# A minibinder against a Methanobrevibacter TrmB family regulator

The target was a TrmB family transcriptional regulator from Methanobrevibacter, possibly a single domain of the full protein. Its binding site was a set of strands bordered by helices and loops, and the starting binder was a helical miniprotein of 93 residues. All structures and outcomes here are computed predictions, and none was verified by measurement.

Target sequence: MANITDEKIIESLRLFGLTRYEALAYYNLNSMVEAKAIEISEKSEIPRTKIYSVLRRLDEKGFIETEKGHPHIYRPISPSLIFKEEKNKLINQLNAAEMELTYNHENQIAKTQAPMWLIRGEEKIINKEIEIIKKAQKTINMRIGFLYKNELEPLKNALNNEVRNNIEVNILVSNDLYENNKKLDIEKIFNNEKIRIYKADIPSVKMMIRDGKEMLHIYSKFKEKYIPVKNTSIGMWNQYEDICENYDKRFYKSMEKSKNRKSKMKNNKNSKKLNNLN

Starting binder sequence: MLRVPGADDETVAMVRVALERFERRHPGRRLPRDFDPDDPDDRRILAYALFELIVEDMIEAAYGDEEADERLERNLDRLENLGILISDRRRRR

Structure prediction before any mutation:
């Protein structure tokens, strides 16, 4: 259509780091199979004194290809390739900026807010767990001593999503873990090699630590073994980095102890099997 | 001398226990002698100490210690009355 918004196209190309002349040259070159510098200069209304430096910079930026000769011949790199690559670069830059700004924002909040929050209620605690998991930028470390009714599926979905985003997930889990009065096979449930899970004899509490800078520690009373009592759930939440880093170090130490115990248990079972065969 | 403005004797005793445990666990950290609720460093240290106290109570209670379970309930009430905790009752939109 003759009513194309040429200026919008030029402005879009400038988002990729092109000057106005560079955007004009690339735009107009895509109306040609190939062109000499003087042809691009005339079509784009770029001064002859500037066209060679404009084309050199476009080539350096990967928007055009130069066939050396007398004269040089210039060809555009396909807009579909250029836009795919430049969109990815821009998205990566935006994601990095978001990560840094989010980190700085959370650090400032931790310096200025009251030091901890008490969260009461099972539903609010589960919502907070999911919120914390979704904010992860590097690690989620969890100790799962019990589960609330219907918590496992949303928890699993949130953790698997973070693993797909290259977040390190480590879980210490109770040897006897139940949901809805059914004993769970934790290895089958998470079934994700990227989630490191170790079974341990741990108390019926929950803890999670995000990136060493946000944590939630959860307690509930139990009426029957494995059944938390409604309205007795308490979460202690904070974002103070020194507290969270200290607890994060304790978590990794506990994980290493559980890893070593698992290795010793496996060796004992193998010994027992060999003895029984005799 | 530890001063916690507006706190009753039982709450001051809880704070003293928390700070004593904190000092043993974190040697070299400065402890407030005169707690000032407007001093962010004092609030940070006190909150850290109180957080550890409550988490320890939670873990002991989870292991079946009945005295720890009763102590946890009392200490949570004291924390809410101190105003150091921010409730999950923030305004919802």
């Amino acid at each position: 259509m003759a009513n194309i918004t040429d200026e919008k196209i030029i402005e879009s190309l400038r988002l990729f780091g092109l000057t106005r002349y560079e955007a004009l040259a690339y735009y107009n070159l895509n109306s040609m199979v190939e062109a000499k510098a003087i042809e691009i200069s005339e079509k784009s209304e770029i001064p002859r004194t500037k066209i060679y430096s404009v084309l050199r910079r476009l080539d350096e930026k990967g928007f055009i290809e130069t066939e050396k000769g007398h004269p040089h011949i210039y060809r555009p790199i396909s807009p579909s390739l250029i836009f795919k690559e430049e969109k990815n670069k821009l998205i990566n830059q935006l994601n990095a900026a978001e990560m840094e700004l989010t980190y700085n924002h959370e650090n400032q909040i931790a310096k200025t807010q009251a030091p901890m929050w008490l969260i009461r209620g099972e539903e609010k605690i589960i919502n907070k767990e999911i919120e914390i998991i979704k904010k992860a930028q590097k690690t989620i470390n969890m100790r799962i001593g019990f589960l609330y009714k219907n918590e496992l599926e949303p928890l699993k979905n949130a953790l698997n999503n973070e693993v797909r985003n290259n977040i390190e997930v480590n879980i210490l889990v109770s040897n006897d873990l139940y949901e809805n009065n059914k004993k769970l096979d934790i290895e089958k449930i998470f079934n994700n090699e990227k989630i490191r899970i170790y079974k341990a004899d741990i108390p019926s509490v929950k803890m999670m630590i995000r990136d060493g800078k946000e944590m939630l520690h959860i307690y509930s009373k139990f009426k029957e073994k494995y059944i938390p009592v409604k309205n007795t759930s308490i979460g202690m939440w904070n974002q103070y980095e020194d507290i969270c880093e200290n607890y994060d170090k304790r978590f990794y130490k506990s994980m290493e102890k559980s890893k070593n115990r698992k290795s010793k248990m496996k060796n004992n079972k193998n010994s027992k099997k060999l003895n029984n065969l005799n | 001398m530890l001063r916690v403005p507006g706190a009753d004797d039982e709450t001051v005793a809880m704070v003293r226990v928390a700070l004593e445990r904190f000092e043993r666990r974190h040697p070299g950290r400065r402890l407030p002698r005169d707690f000032d609720p407007d001093d962010p460093d004092d609030r940070r240290i006190l909150a850290y100490a109180l957080f550890e106290l409550i988490v320890e109570d939670m873990i002991e209670a989870a292991y079946g210690d009945e005295e720890a379970d009763e102590r946890l309930e009392r200490n949570l009430d004291r924390l809410e009355n101190l105003g150091i905790l921010i409730s999950d009752r923030r305004r919802r939109r």

In the starting model, binder helix 2 lay across target M116, M215, H217, Y219, M236, I243 and Y247. Binder helix 3 reached target K221 and R120, and the loop after it ran alongside target M116 to L118 before entering helix 4.

## Binder helices 3 and 4 and the loop between them

In step 1, the predicted binding call for D69E was a gain. On binder helix 3, D69 had made a hydrogen bond to target Y219 and a salt bridge to target K221, whereas E69 rested against K221. The extra methylene may have given the acid a more comfortable reach to the lysine, and later models showed a salt bridge there too. D69E was carried forward in the running best.

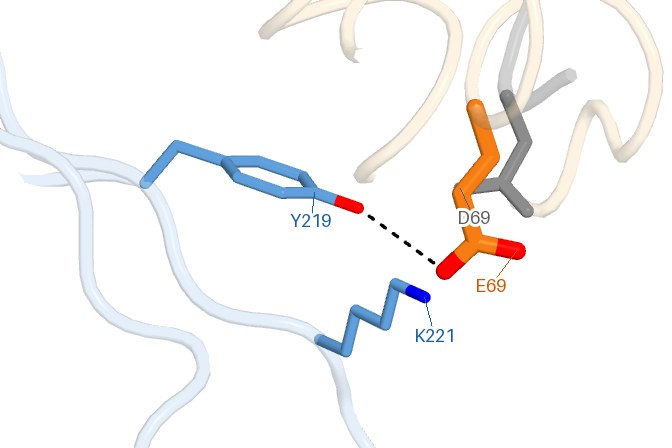
D69E beside target Y219 and K221, with the old side chain in gray, the new one in orange and target residues in blue. The close-ups each come from a single predicted structure, whose polar contacts are dashed; the description keeps to bonds found in a majority of the models.

According to the structural model, L85T in step 2 left binding unaffected. The binder's loop leucine had lain against target M116, which the shorter, more polar threonine only grazed. That packing was apparently dispensable, but the mutation brought no advantage and was not kept.

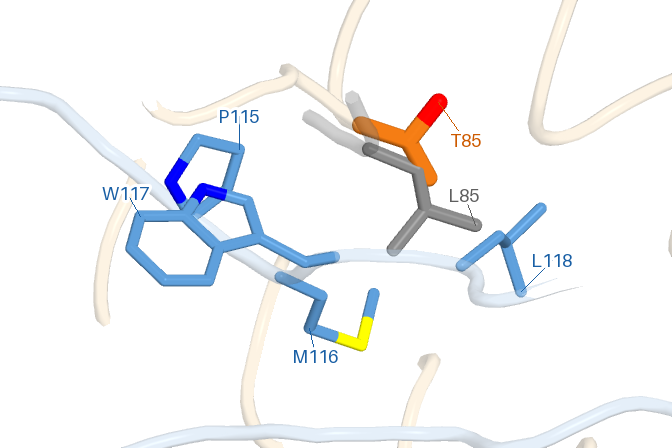
L85T near target P115, M116, W117 and L118.

For this binder, E73R in step 3 was predicted to be binding-neutral. Reversing the charge on helix 3 removed a salt bridge to target K221, and the arginine found no lasting partner. Binder A62 meanwhile settled against target P203 and Y219, which may have compensated. The running best retained E73.

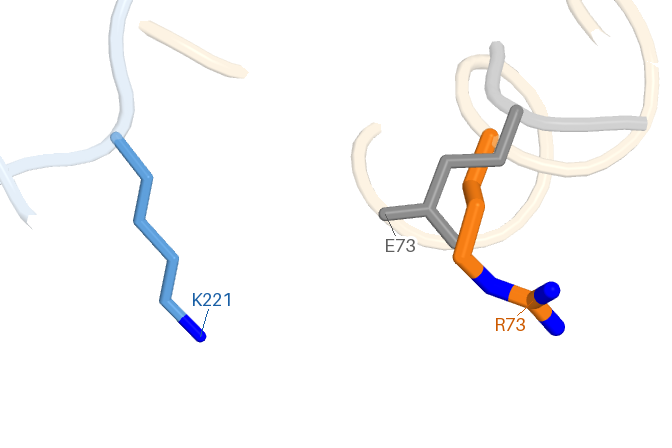
E73R and target K221.

Step 4, D88N, was a probable wash in the model. At the start of binder helix 4, the neutral amide traded a salt bridge with target K124 for packing against K124 and I119. It kept the hydrogen bond to the backbone of target R120 and made a main-chain bond with target L118, so the charge itself seemed optional. The mutation was set aside.

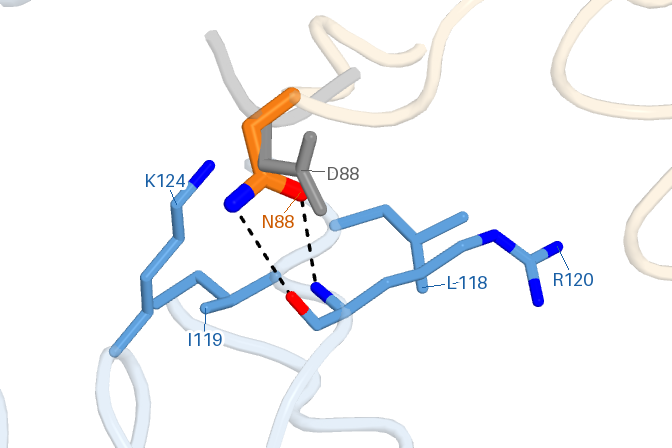
D88N with target L118, I119, R120 and K124.

## Binder helix 2 and the surrounding contacts

In step 5, the computed binding call for Y48M/F51L/I86P was no change. On helix 2, M48 kept target I243 but exchanged D242 for Y240. Binder L51 held target M116, M236 and I243 and added N238, while losing the phenylalanine's contacts with M215 and Y247. In the loop, P86 kept target W117, adding A114 and a backbone hydrogen bond with L118. The binder shifted, and its E52 lost a salt bridge to target R250. Gains and losses may have cancelled, and the running best stood.

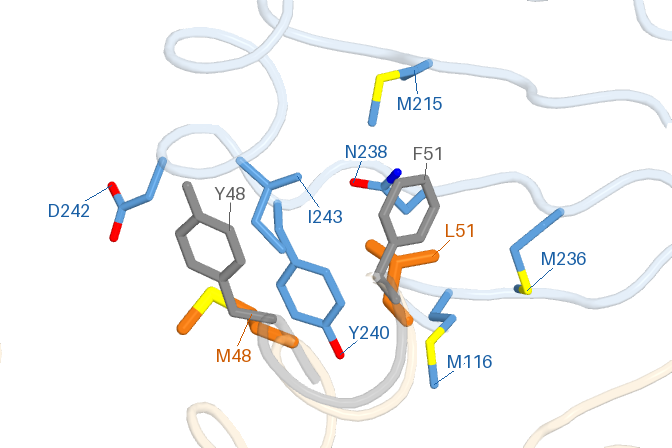
F51L and Y48M among target M116, M215, M236, N238, Y240, D242 and I243.

The structural model indicated that E80M in step 6 left binding about the same. Methionine preserved this helix 3 position's packing against target L118 but gave up its salt bridge to target R120. As the binder repositioned, its E73 switched from target K221 to R120, plausibly covering for the missing acid. E80M was not adopted.

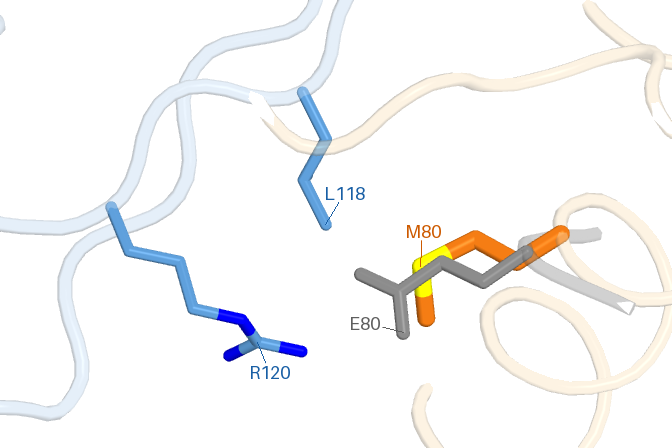
E80M beside target L118 and R120.

In step 7, R44K/E52P/L76M was predicted to hinder binding severely. Binder K44 still lay against target Y240 but lacked the arginine's salt bridge to D242. Binder P52 lost the bridge to target R250 and only brushed Y247, while binder M76 moved from target I234 to L118 and the pose shifted. Proline lacks the amide hydrogen that a helix needs, making it a natural suspect, but this step could not divide the blame. All three mutations were discarded.

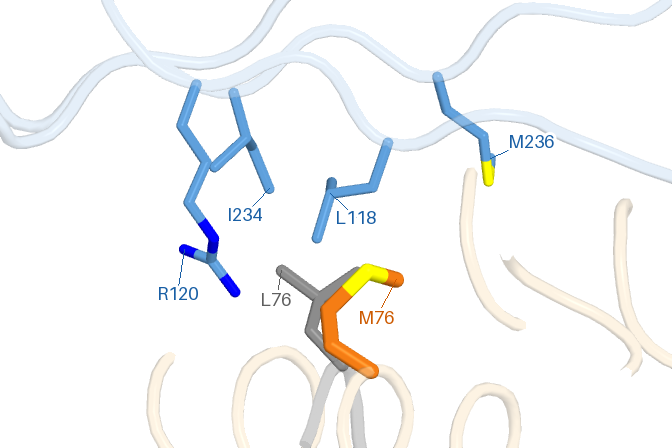
L76M with target L118, R120, I234 and M236.

Step 8, R43M/A61D/D88P, was modelled as a probable impairment. Binder R43 had only skimmed target Q113 and P115, and methionine made no consistent contact. Binder D61 stayed against target Y219 and added a hydrogen bond to it. Binder P88 lost the links to target K124 and the R120 backbone, lying instead against Q113 and A114. Since D88N had been tolerated, losing the charge was an unlikely explanation on its own. Backbone strain from proline or partial burial of D61 could have contributed. The set was dropped.

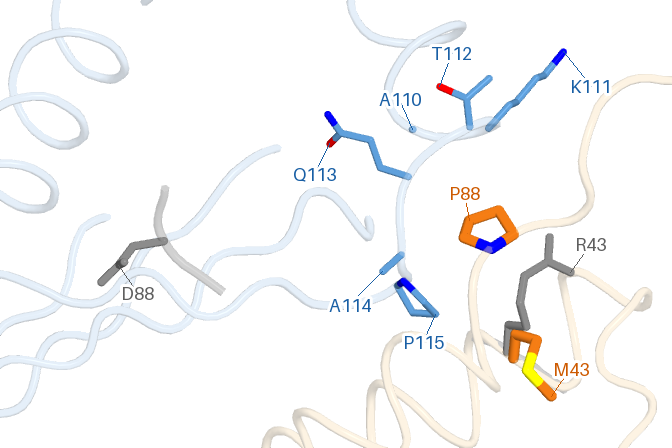
D88P and R43M near target A110 to P115, with the old binder laid onto the new pose.

In step 9, the predicted call for E52P alone was a loss. Again the salt bridge to target R250 vanished and packing against Y247 faded, and binder E80 also lost its bridge to target R120. The cost could have come from the missing acid, a distorted helix 2, or both. It was smaller than in step 7, suggesting that R44K, L76M or the pair had added harm there. The running best kept E52.

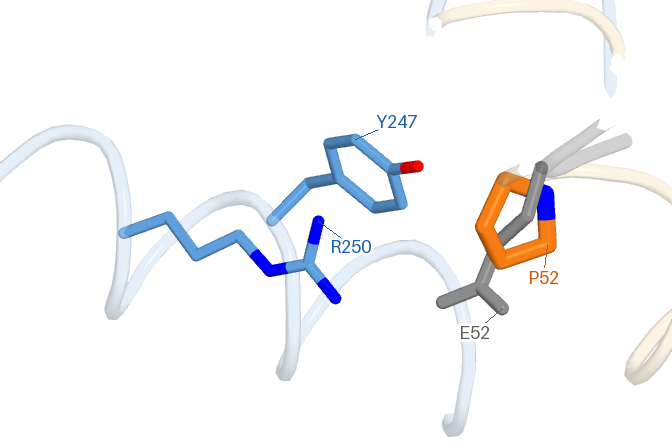
E52P beside target Y247 and R250.

## The target's strand edge and hydrophobic patch

According to the structural model, Y48F/L79T/I86V in step 10 increased binding. Without its hydroxyl, the binder's ring at 48 still met target D242 and I243 and also reached N246. Binder T79, like the leucine before it, scarcely met target M116. Binder V86 kept target W117, added P115 and formed backbone hydrogen bonds with M116 and L118, as I86 had in the starting model. Binder I84 also paired with the M116 backbone.

Valine favors extended conformations and may have steadied this pairing, although no mutation was isolated. The gain came even though binder E73 and E80 lost their salt bridges. All three mutations joined D69E in the running best.

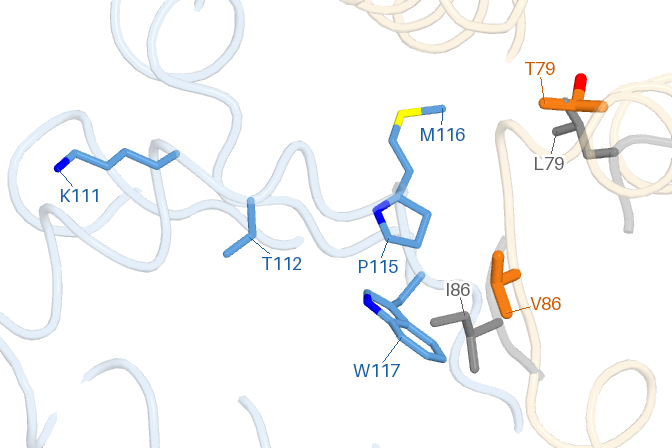
I86V and L79T with target K111, T112, P115, M116 and W117.

For this binder, L31V/F51H/E56D in step 11 was computed to be binding-neutral. Binder positions 31, in a loop, and 56, on helix 2, had no persistent target contact before or after. H51 retained the phenylalanine's packing against target M116, M215, M236, I243 and Y247 and added a hydrogen bond to N238. The set was not carried forward.

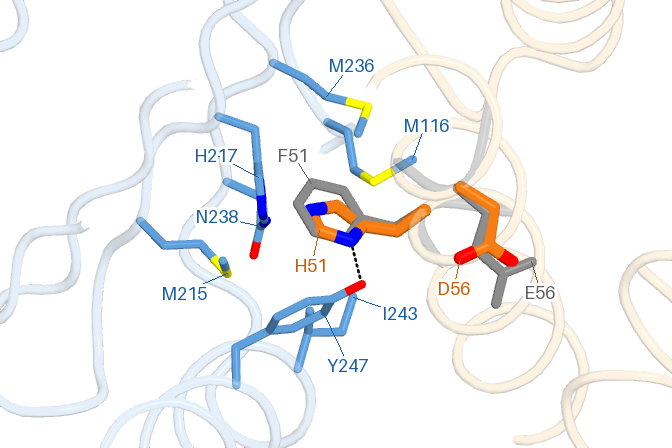
F51H and E56D with target M116, M215, H217, M236, N238, I243 and Y247.

Step 12, F51H alone, was also a probable wash in the model, with the same packing and the same bond to target N238. A flat ring of similar size apparently filled the patch adequately, and the new bond may only have repaid the cost of burying a polar group. F51 stayed in the running best.

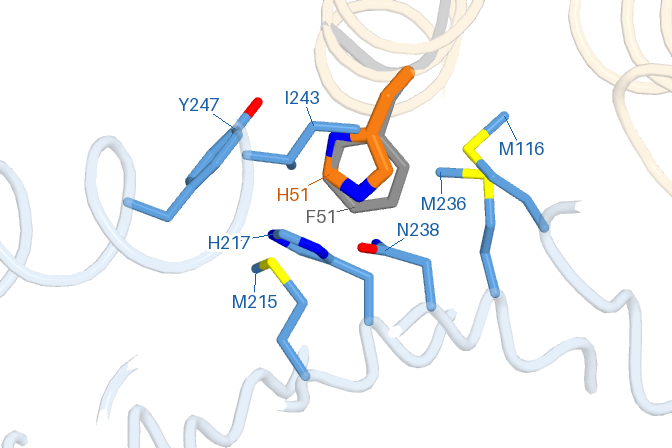
F51H among target M116, M215, M236, N238, I243 and Y247.

## Binder helices 2 and 3 around target H217 to K221

In step 13, the modelled binding call for R44K/A61L/A62V was a loss. Binder position 44 touched target Y240 with either side chain, and this time had no salt bridge to lose. Binder L61 remained against target Y219, while V62 pressed on target S204 and Y219, which alanine had only grazed. The added bulk may have crowded the end of helix 2, but the contacts did not establish a cause. The mutations were rejected.

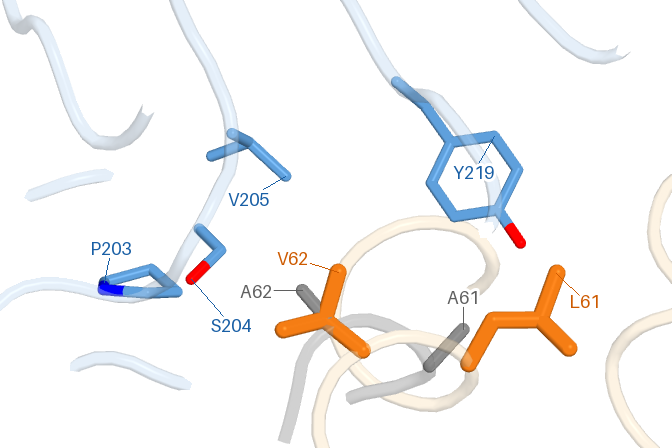
A62V and A61L near target P203, S204, V205 and Y219.

By the model's estimate, R71L in step 14 left binding unaffected. Neither side chain at this helix 3 position engaged the target steadily. New contacts from binder L72 to target I234 and from binder E73 to target R120 brought no evident benefit, and the running best was unchanged.

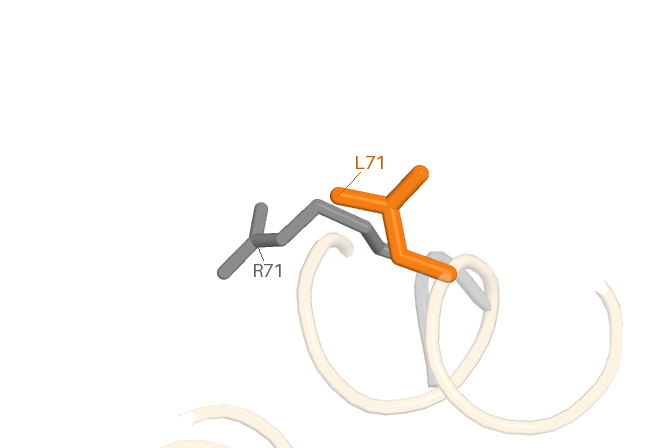
R71L, with no target residue close enough to be drawn.

In step 15, R44Q/E69K/L76M was predicted to hinder binding greatly. Binder Q44 kept target Y240, and M76 sat more firmly against target L118 and I234 than leucine had. Binder K69 lost both the packing and the salt bridge with target K221, and the binder loop lost some of its hold on target P115 to W117. Repulsion between the lysines was a plausible cause, though positions 44 and 76 had also changed in the large loss of step 7. Nothing was kept.

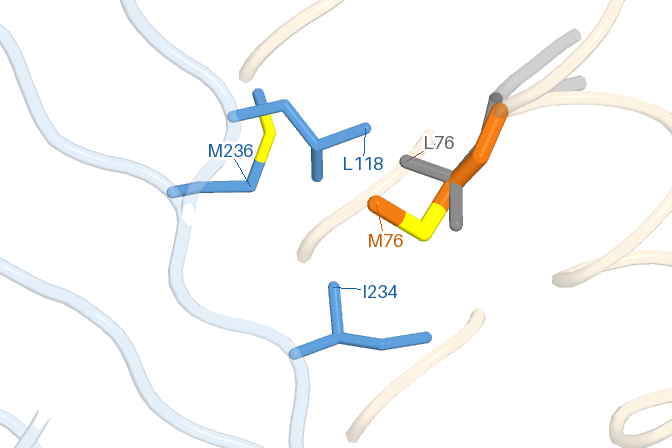
L76M beside target L118, I234 and M236.

Step 16, F51R/V55E/R91N, was modelled as a probable impairment, and a large one. Binder R51 lost target I243 and Y247 while forming hydrogen bonds to H217 and the M236 backbone. Binder E55, replacing a valine that had rested on target H217, packed against and hydrogen-bonded to H217 and Y247. On helix 4, N91 gave up the arginine's contact with target W117. The new bonds probably could not pay for stripping water from charged groups in a largely hydrophobic patch, although none of these mutations was tested alone. The running best stood.

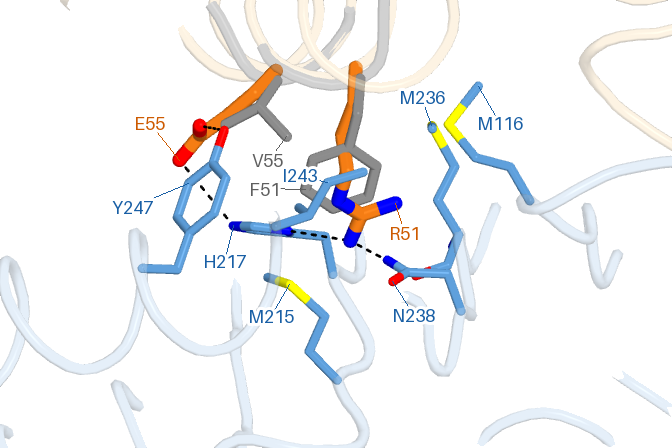
F51R and V55E among target M116, M215, H217, M236, I243 and Y247.

## The whole interface

The best design came from step 10 and carried Y48F/D69E/L79T/I86V. It was predicted to bind far better than the starting design, and its interface was modelled with confidence.

Final binder sequence: MLRVPGADDETVAMVRVALERFERRHPGRRLPRDFDPDDPDDRRILAFALFELIVEDMIEAAYGDEEAEERLERNLDRTENLGILVSDRRRRR

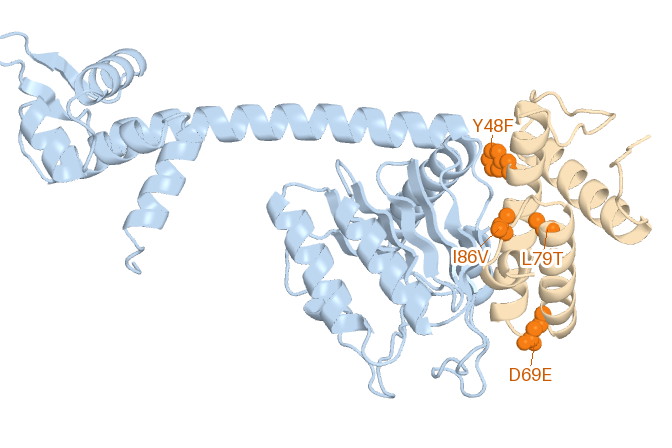
The final complex, with the target in pale blue, the binder in pale orange and side chains that differ from the start as orange spheres.

The predictions favored a largely hydrophobic face on binder helix 2, with F48 against target I243 and an uncharged ring, phenylalanine or histidine, at 51 over the target's methionines. Binder I54, V55 and M58 extended that face across target M236, H217 and Y219. Beside it, the preferred binder loop paired its backbone with target M116 and L118 through I84 and V86. At the edges, the models favored glutamate at binder 52 and 69, facing target R250 and K221, whereas the acids at binder 73, 80 and 88 were individually replaceable.

The predictions argued most directly against proline at binder 52. Combined mutations also cautioned against charges at binder 51 and 55, lysine at 69, proline at 88, methionine at 76, and replacing R44 or the alanines at 61 and 62, though their separate costs remained unknown.